Engineer: The target is an acyl carrier protein from Paenibacillus: MQISRLEQLQQLMVDKLKLQDVPELSPTMHLHDDLGIDSVMLLQLIVHIEEDLSLIVPEDELDPSIFVTVQSLIEFMNTLEPRTVHVSNS

The starting binder is this nanobody, numbered sequentially like the target: QVQLVESGGGLVQAGGSLRLSCAASGIILSFFPTAWYRQDPGKQRALVARISRYGSIDYDDSVKGRFTISRDNAKNTVHLQMNSLKPEDTAVYYCNAEARLVGLDYWGQGTQVTVSS

Structure prediction before any mutation:
């Protein structure tokens, strides 16, 4: 079973950002004010979205409003192109 | 506490080589586009070389073929190999890690490179 973007994001926050007691995410939560994600942690999260989910995040031309809520981040993630890989499915 | 610390600058004769190093603490450099800038007296800092998060590299035209930027993710360092140095390369060189997506901009203290004729 493939896990949802919301579950993927929650797992990245738990595993990669070392946040304590990450709540069950809801779309309306604010990344900074509700989840305590600062700019350095947000960058770490973006890198892991790229690496662990194999997505390409553009380095410029992004609207900062993308990074306000869980929902805006998930909507952005759904627009990203997958990274090209040369390995077969396992 | 984020720090970027440059080393490897100094005095060298024209035609010589130097290797600049930038060691980071408090951040993981591979998460940032990282760059070397130079500053001439009375001028703004100018890009010399940049390496993206994905490893894409961009050089100022004046240094192409002579300078090589590289990153060592295991040591959390970025380097600038400077070959065939010219007196015009004399400047203070700065390490930079900047993530515009999230409003982060970090700079080292700079290291002096002086190339004598």
């Amino acid at each position: 079973m493939q896990i949802s973007r919301l579950e993927q994001l929650q797992q990245l926050m738990v595993d990669k950002l070392k946040l304590q007691d990450v709540p069950e995410l809801s779309p309306t939560m604010h990344l900074h004010d509700d989840l305590g994600i600062d700019s350095v942690m947000l960058l770490q999260l973006i890198v892991h979205i790229e690496e662990d989910l194999s997505l390409i995040v553009p380095e410029d031309e992004l609207d900062p409003s993308i990074f306000v809520t869980v929902q805006s981040l998930i909507e952005f993630m759904n627009t990203l192109e997958p990274r090209t890989v040369h390995v077969s499915n396992s | 506490q984020v720090q970027l610390v440059e080393s490897g600058g100094g005095l060298v004769q024209a035609g010589g080589s130097l290797r600049l190093s930038c060691a980071a603490s408090g951040i993981i450099l591979s998460f940032f586009p990282t760059a070397w800038y130079r500053q001439d007296p009375g001028k703004q800092r100018a890009l010399v070389a940049r390496i993206s998060r994905y490893g894409s590299i961009d050089y100022d035209d004046s240094v192409k073929g002579r300078f090589t930027i590289s990153r060592d993710n295991a040591k959390n360092t970025v380097h600038l190999q400077m070959n065939s140095l010219k007196p015009e390369d004399t400047a203070v060189y700065y390490c930079n890690a900047e993530a515009r997506l999230v409003g982060l901009d970090y700079w080292g203290q700079g290291t002096q490179v002086t190339v004598s004729s």

Analyst: All structures and binding outcomes here are predictions, with no measurements behind them.

Engineer: True or false: F32→R in CDR1 with Y106→N in CDR3 would boost affinity.

Analyst: False; predicted affinity goes down. F32 rests against target L43, while Y106 grazes target V40. The variant has no reliable pose, but a charge beside leucine is plausibly a poor fit. The starting design remains the baseline.

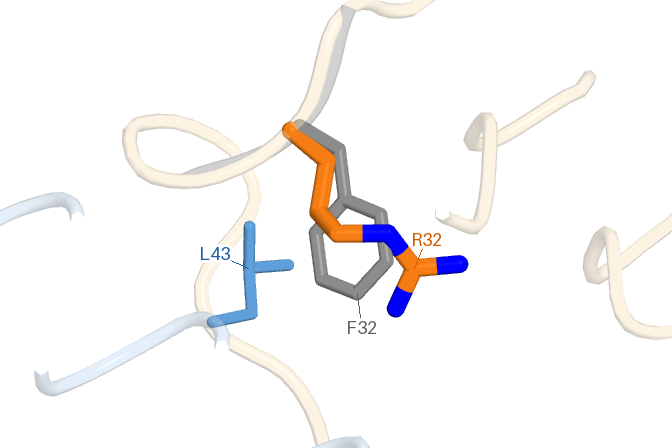
F32→R near target L43, overlaid on the earlier pose, with the old side chain gray, the new orange and target residues blue. Dashes in these pictures mark polar contacts in a single prediction; a bond that most other predictions lack is treated as absent in the text.

Engineer: Would F31→D, F32→L, Y54→R and L101→I make binding worse or better?

Analyst: Much better, by prediction, and this becomes the baseline. In CDR2, Y54 hydrogen-bonds to target E50 and the V57 backbone; R54 instead forms salt bridges with E50 and E59, suiting that acidic patch. In CDR3, I101 keeps target L62 and adds I46. D31 retains target L43 and V47 but loses Q44, and L32 stays against L43. No mutation can take sole credit.

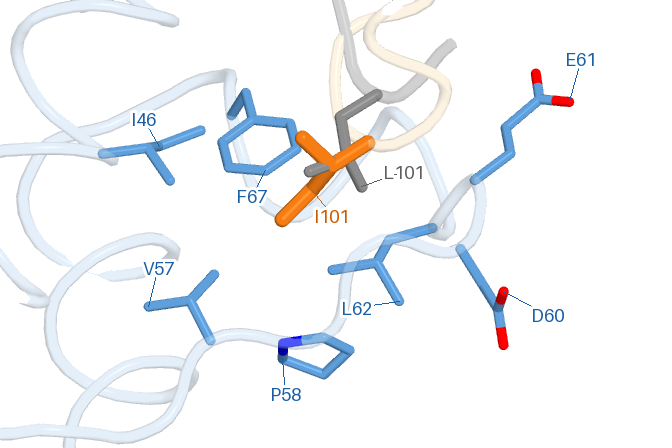
L101→I among target I46, L62 and F67.

Engineer: Is G26→S, L32→S, R100→S and Y106→D better, worse or the same as the baseline?

Analyst: Far worse in the prediction, with no dependable pose. Binder G26 and Y106 only brush target V40, while L32 meets L43 and CDR3's R100 lies against E61. Losing hydrophobic cover and positive charge could both matter.

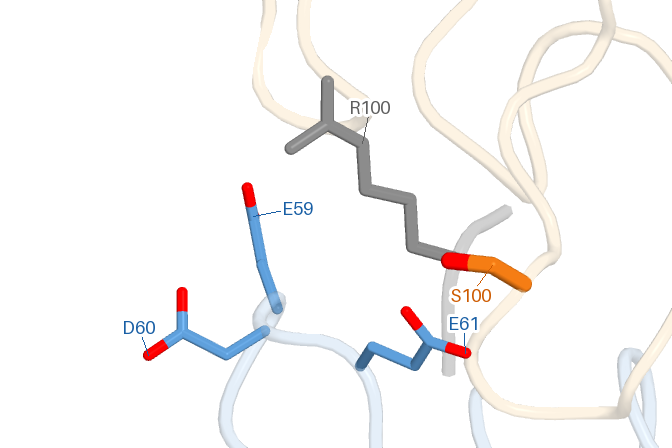
R100→S beside target E59, D60 and E61.

Engineer: What is the expected affinity change for V102→Q with L104→Q?

Analyst: A large decrease. In CDR3, V102 contacts target L42 and L43, and L104 covers S39, V40 and L43. No convincing pose emerges, probably because polar amides suit this greasy helical surface badly.

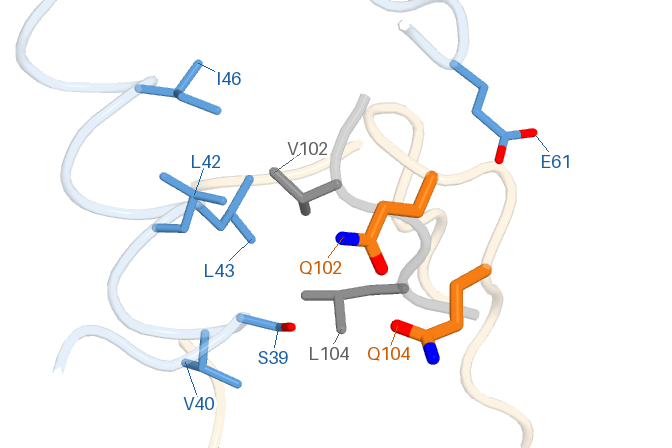
V102→Q and L104→Q overlaid on the earlier pose, near target S39, V40, L42 and L43.

Engineer: Give a verdict on I27→V with A99→I: tighter, looser or the same?

Analyst: Much looser, as modelled. CDR1 position 27 skims target L43 either way. CDR3 position 99 moves from target L43 to V40, I101 trades I46 for L42, and V102 loses L42 and L43. The bulkier isoleucine may push the loop out of place.

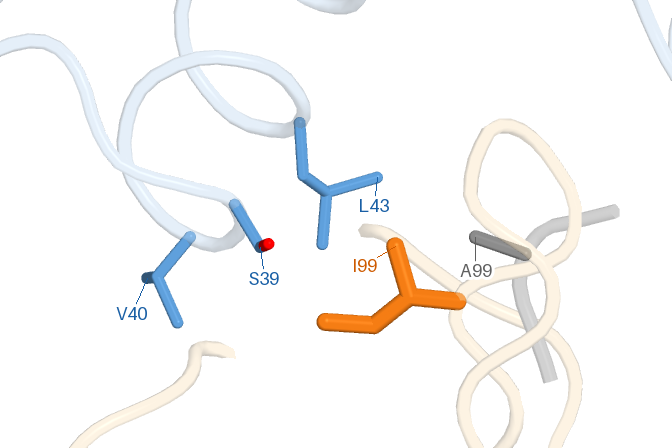
A99→I near target S39, V40 and L43.

Engineer: True or false: A99→Y with L104→Q would cost some binding.

Analyst: True, a large loss is predicted, and the pose is uncertain. Both original residues touch target L43. Tyrosine may crowd the space alanine fits, while glutamine again replaces a hydrophobic side chain.

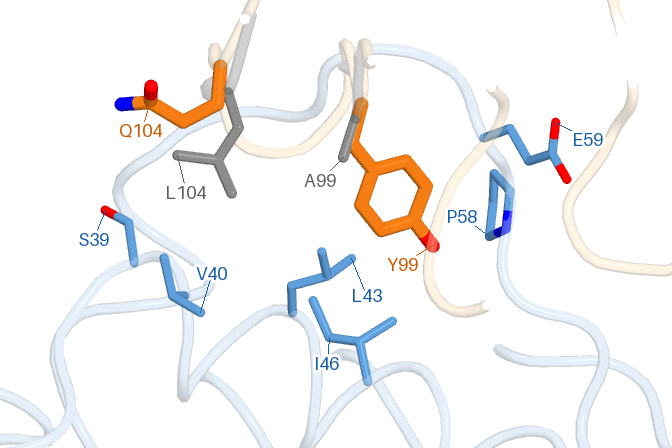
A99→Y and L104→Q overlaid on the earlier pose, near target V40, L43 and I46.

Engineer: True or false: D31→G with R100→L would raise affinity.

Analyst: False; computed affinity falls sharply, leaving no trustworthy pose. Glycine removes the side chain lying against target L43 and V47, and leucine removes the positive charge beside E61. Either could be responsible.

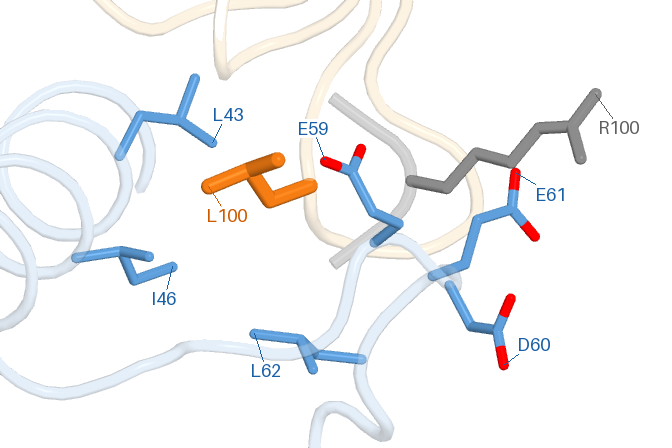
R100→L near target E59, D60, E61 and L62.

Engineer: Would D31→Q with R54→H make things worse or better?

Analyst: Worse, by prediction. Q31 keeps target L43 and V47. H54 still reaches target E50 and E59, but through hydrogen bonds instead of salt bridges. A mostly neutral histidine probably complements those acids less well.

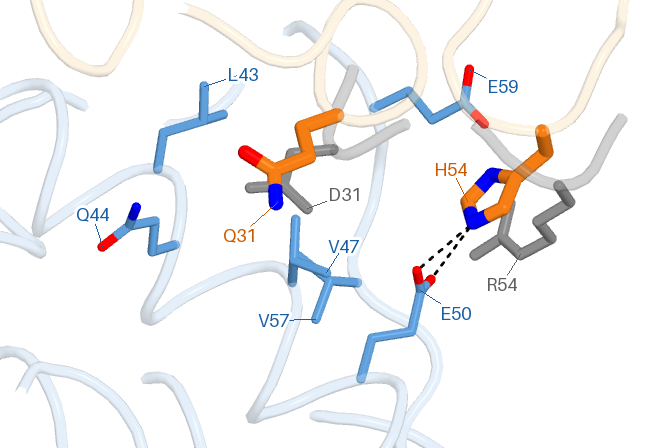
D31→Q and R54→H near target L43, V47, E50 and E59.

Engineer: How does R100→N with L104→A compare with the baseline?

Analyst: It is predicted to be far worse, without a settled pose. Asparagine offers target E61 no opposite charge, and alanine is probably too short to cover S39, V40 and L43 as leucine does.

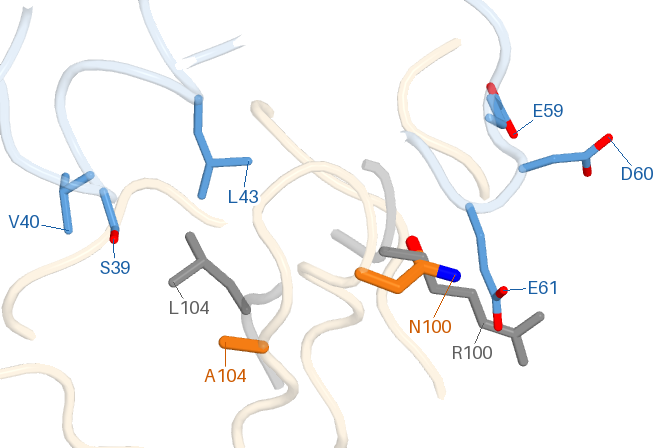
R100→N and L104→A near target S39, V40, L43 and E61.

Engineer: What affinity change is expected from D31→A with Y106→R?

Analyst: A steep decrease, with no credible pose. Alanine shortens the side chain facing target L43 and V47, and arginine puts charge near V40. These modest original contacts don't explain so large a drop.

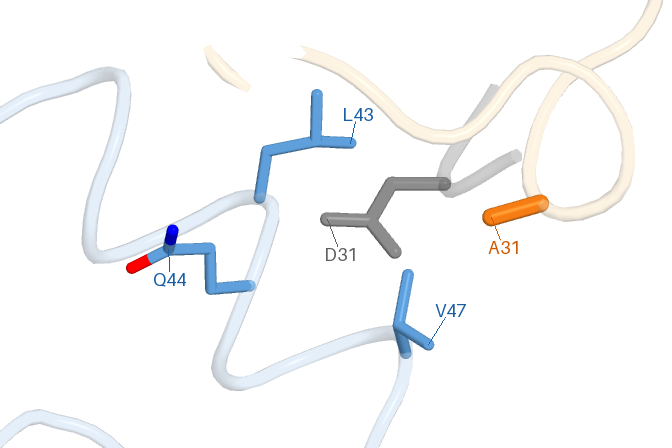
D31→A beside target L43, Q44 and V47.

Engineer: Tighter, looser or the same for D31→E, R100→N, I101→F and Y106→R?

Analyst: Looser, as modelled. F101 adds target L43 and F67 to I46 and L62, and CDR2 gains hydrogen bonds. However, E31 loses target L43, L104 loses V40 and L43, and neither N100 nor R106 holds a steady contact. Gains in one place may not offset losses elsewhere.

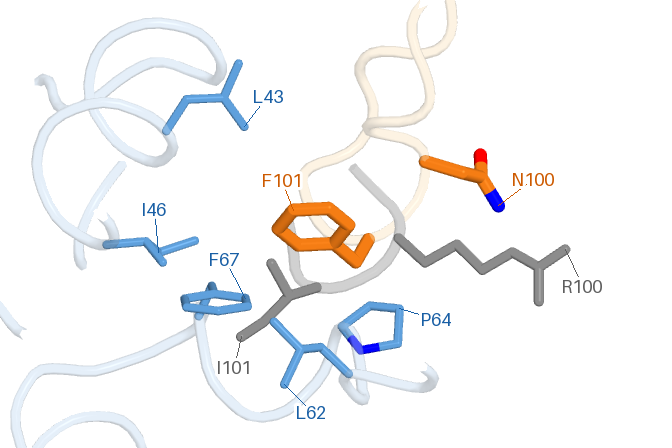
I101→F and R100→N, with the old binder overlaid on the new pose, near target L43, I46, L62 and F67.

Engineer: True or false: I27→F with L32→Y would weaken binding.

Analyst: True, predicted binding drops heavily, and no firm pose is found. In CDR1, I27 grazes target L43 and L32 sits against it. Adding both rings may crowd that spot, although the starting design accommodates phenylalanine at 32.

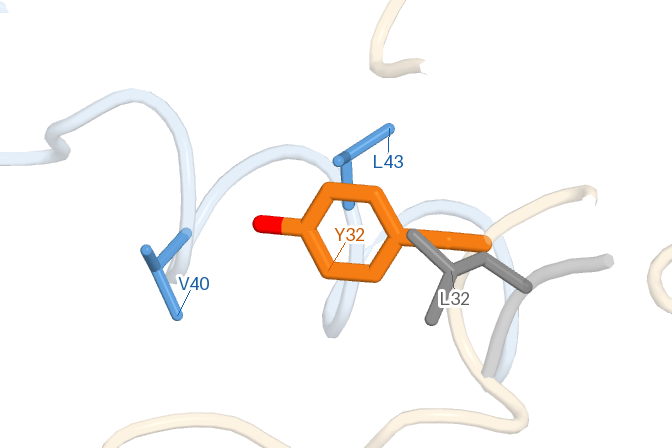
L32→Y near target V40 and L43.

Engineer: True or false: V102→I with G103→S would improve affinity.

Analyst: True, predicted affinity rises, making this the baseline. I102 keeps target L42 and L43 and extends to I46 and F67. S103 hydrogen-bonds to target E61, where glycine had no steady contact, and I101 gains a backbone hydrogen bond with L62. These gains seem to outweigh A99 leaving target L43 and L104 leaving V40.

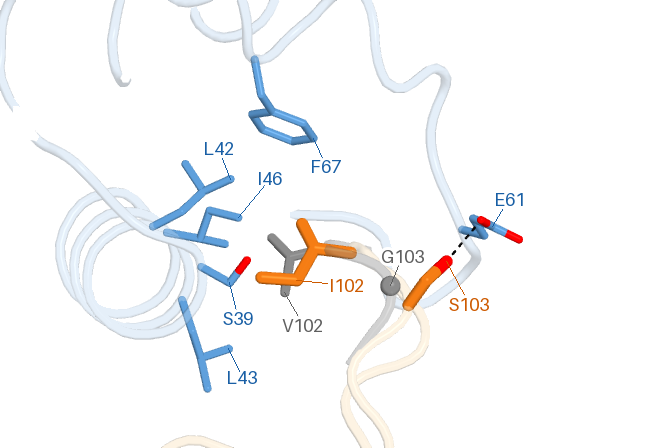
V102→I and G103→S among target L42, L43, I46, E61 and F67.

Engineer: Would D31→F with R54→E be worse or better?

Analyst: Worse, in the prediction. F31 regains target Q44 alongside L43 and V47. In this baseline R54 forms a salt bridge with target E50, despite lying near positive R83. E54 instead puts negative charge near E50 and E59, so repulsion is a likely cause.

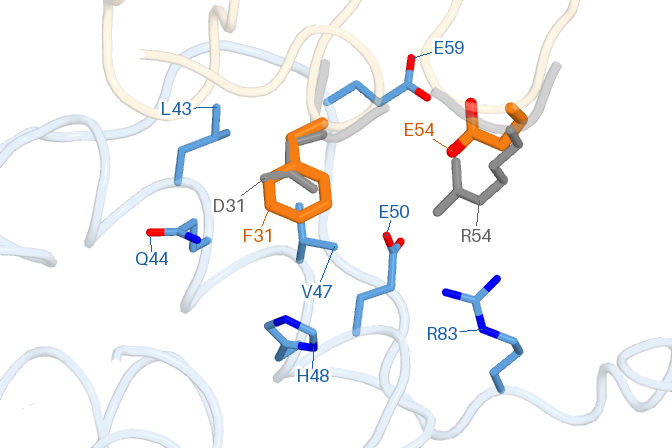
D31→F and R54→E near target Q44, V47, E50, E59 and R83.

Engineer: Is D31→M with I102→Y better, worse or the same?

Analyst: Far worse, as computed. M31 adds target Q44, while Y102 keeps isoleucine's partners and adds a backbone hydrogen bond to S39. But the bonds from I101 to target L62 and from S103 to E61 disappear. The larger ring may displace CDR3.

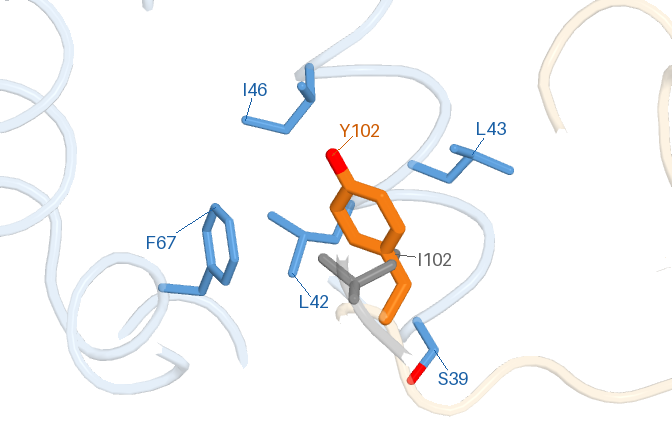
I102→Y among target S39, L42, L43, I46 and F67.

Engineer: What is the expected change for I57→L in CDR2 with D105→N in CDR3?

Analyst: An increase, so both are kept. Neither position steadily touches the target before or after, so contacts don't explain it. Removing a negative charge might help against an acidic target.

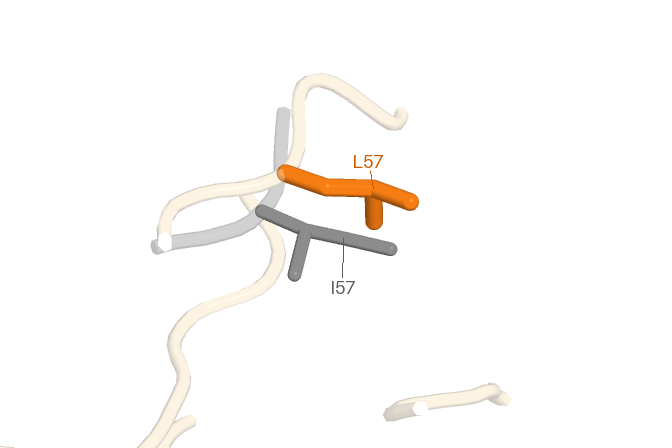
I57→L, with no target residue close enough to draw.

Engineer: Which design is best overall?

Analyst: This latest baseline, carrying F31→D, F32→L, Y54→R, I57→L, L101→I, V102→I, G103→S and D105→N. It is predicted to bind far better than the start, with moderate confidence in its interface: QVQLVESGGGLVQAGGSLRLSCAASGIILSDLPTAWYRQDPGKQRALVARISRRGSLDYDDSVKGRFTISRDNAKNTVHLQMNSLKPEDTAVYYCNAEARIISLNYWGQGTQVTVSS

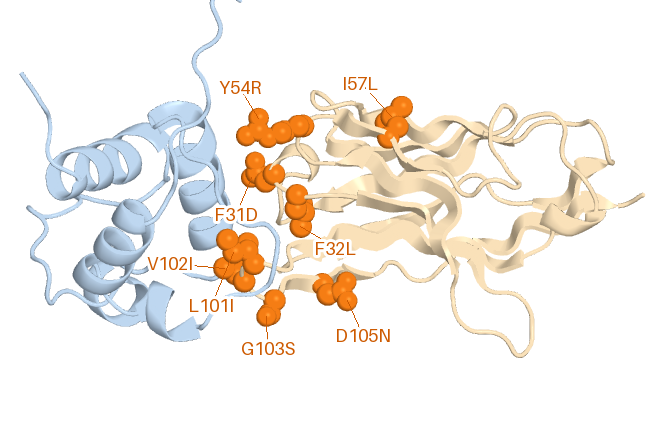
The final complex, with the target pale blue, the binder pale orange and side chains differing from the start as orange spheres.

Engineer: What does this target want from a binder?

Analyst: The predictions favor medium-sized hydrophobic side chains around target L42, L43, I46, L62 and F67, supplied by binder I27, L32, I101, I102 and L104. The I101 backbone also bonds to target E59 and L62. They favor positive charge at the acidic patch, where binder R53 and R54 finally pair with target E50 and E51.

They also support keeping the binder's small A99, R100 and D31, though contacts don't explain the preference for aspartate. They disfavor polar or shortened residues at 32 and 104, glutamine or tyrosine at 102, bulk at 99 and an acid at 54. Since every trial combines mutations, each preference remains an inference.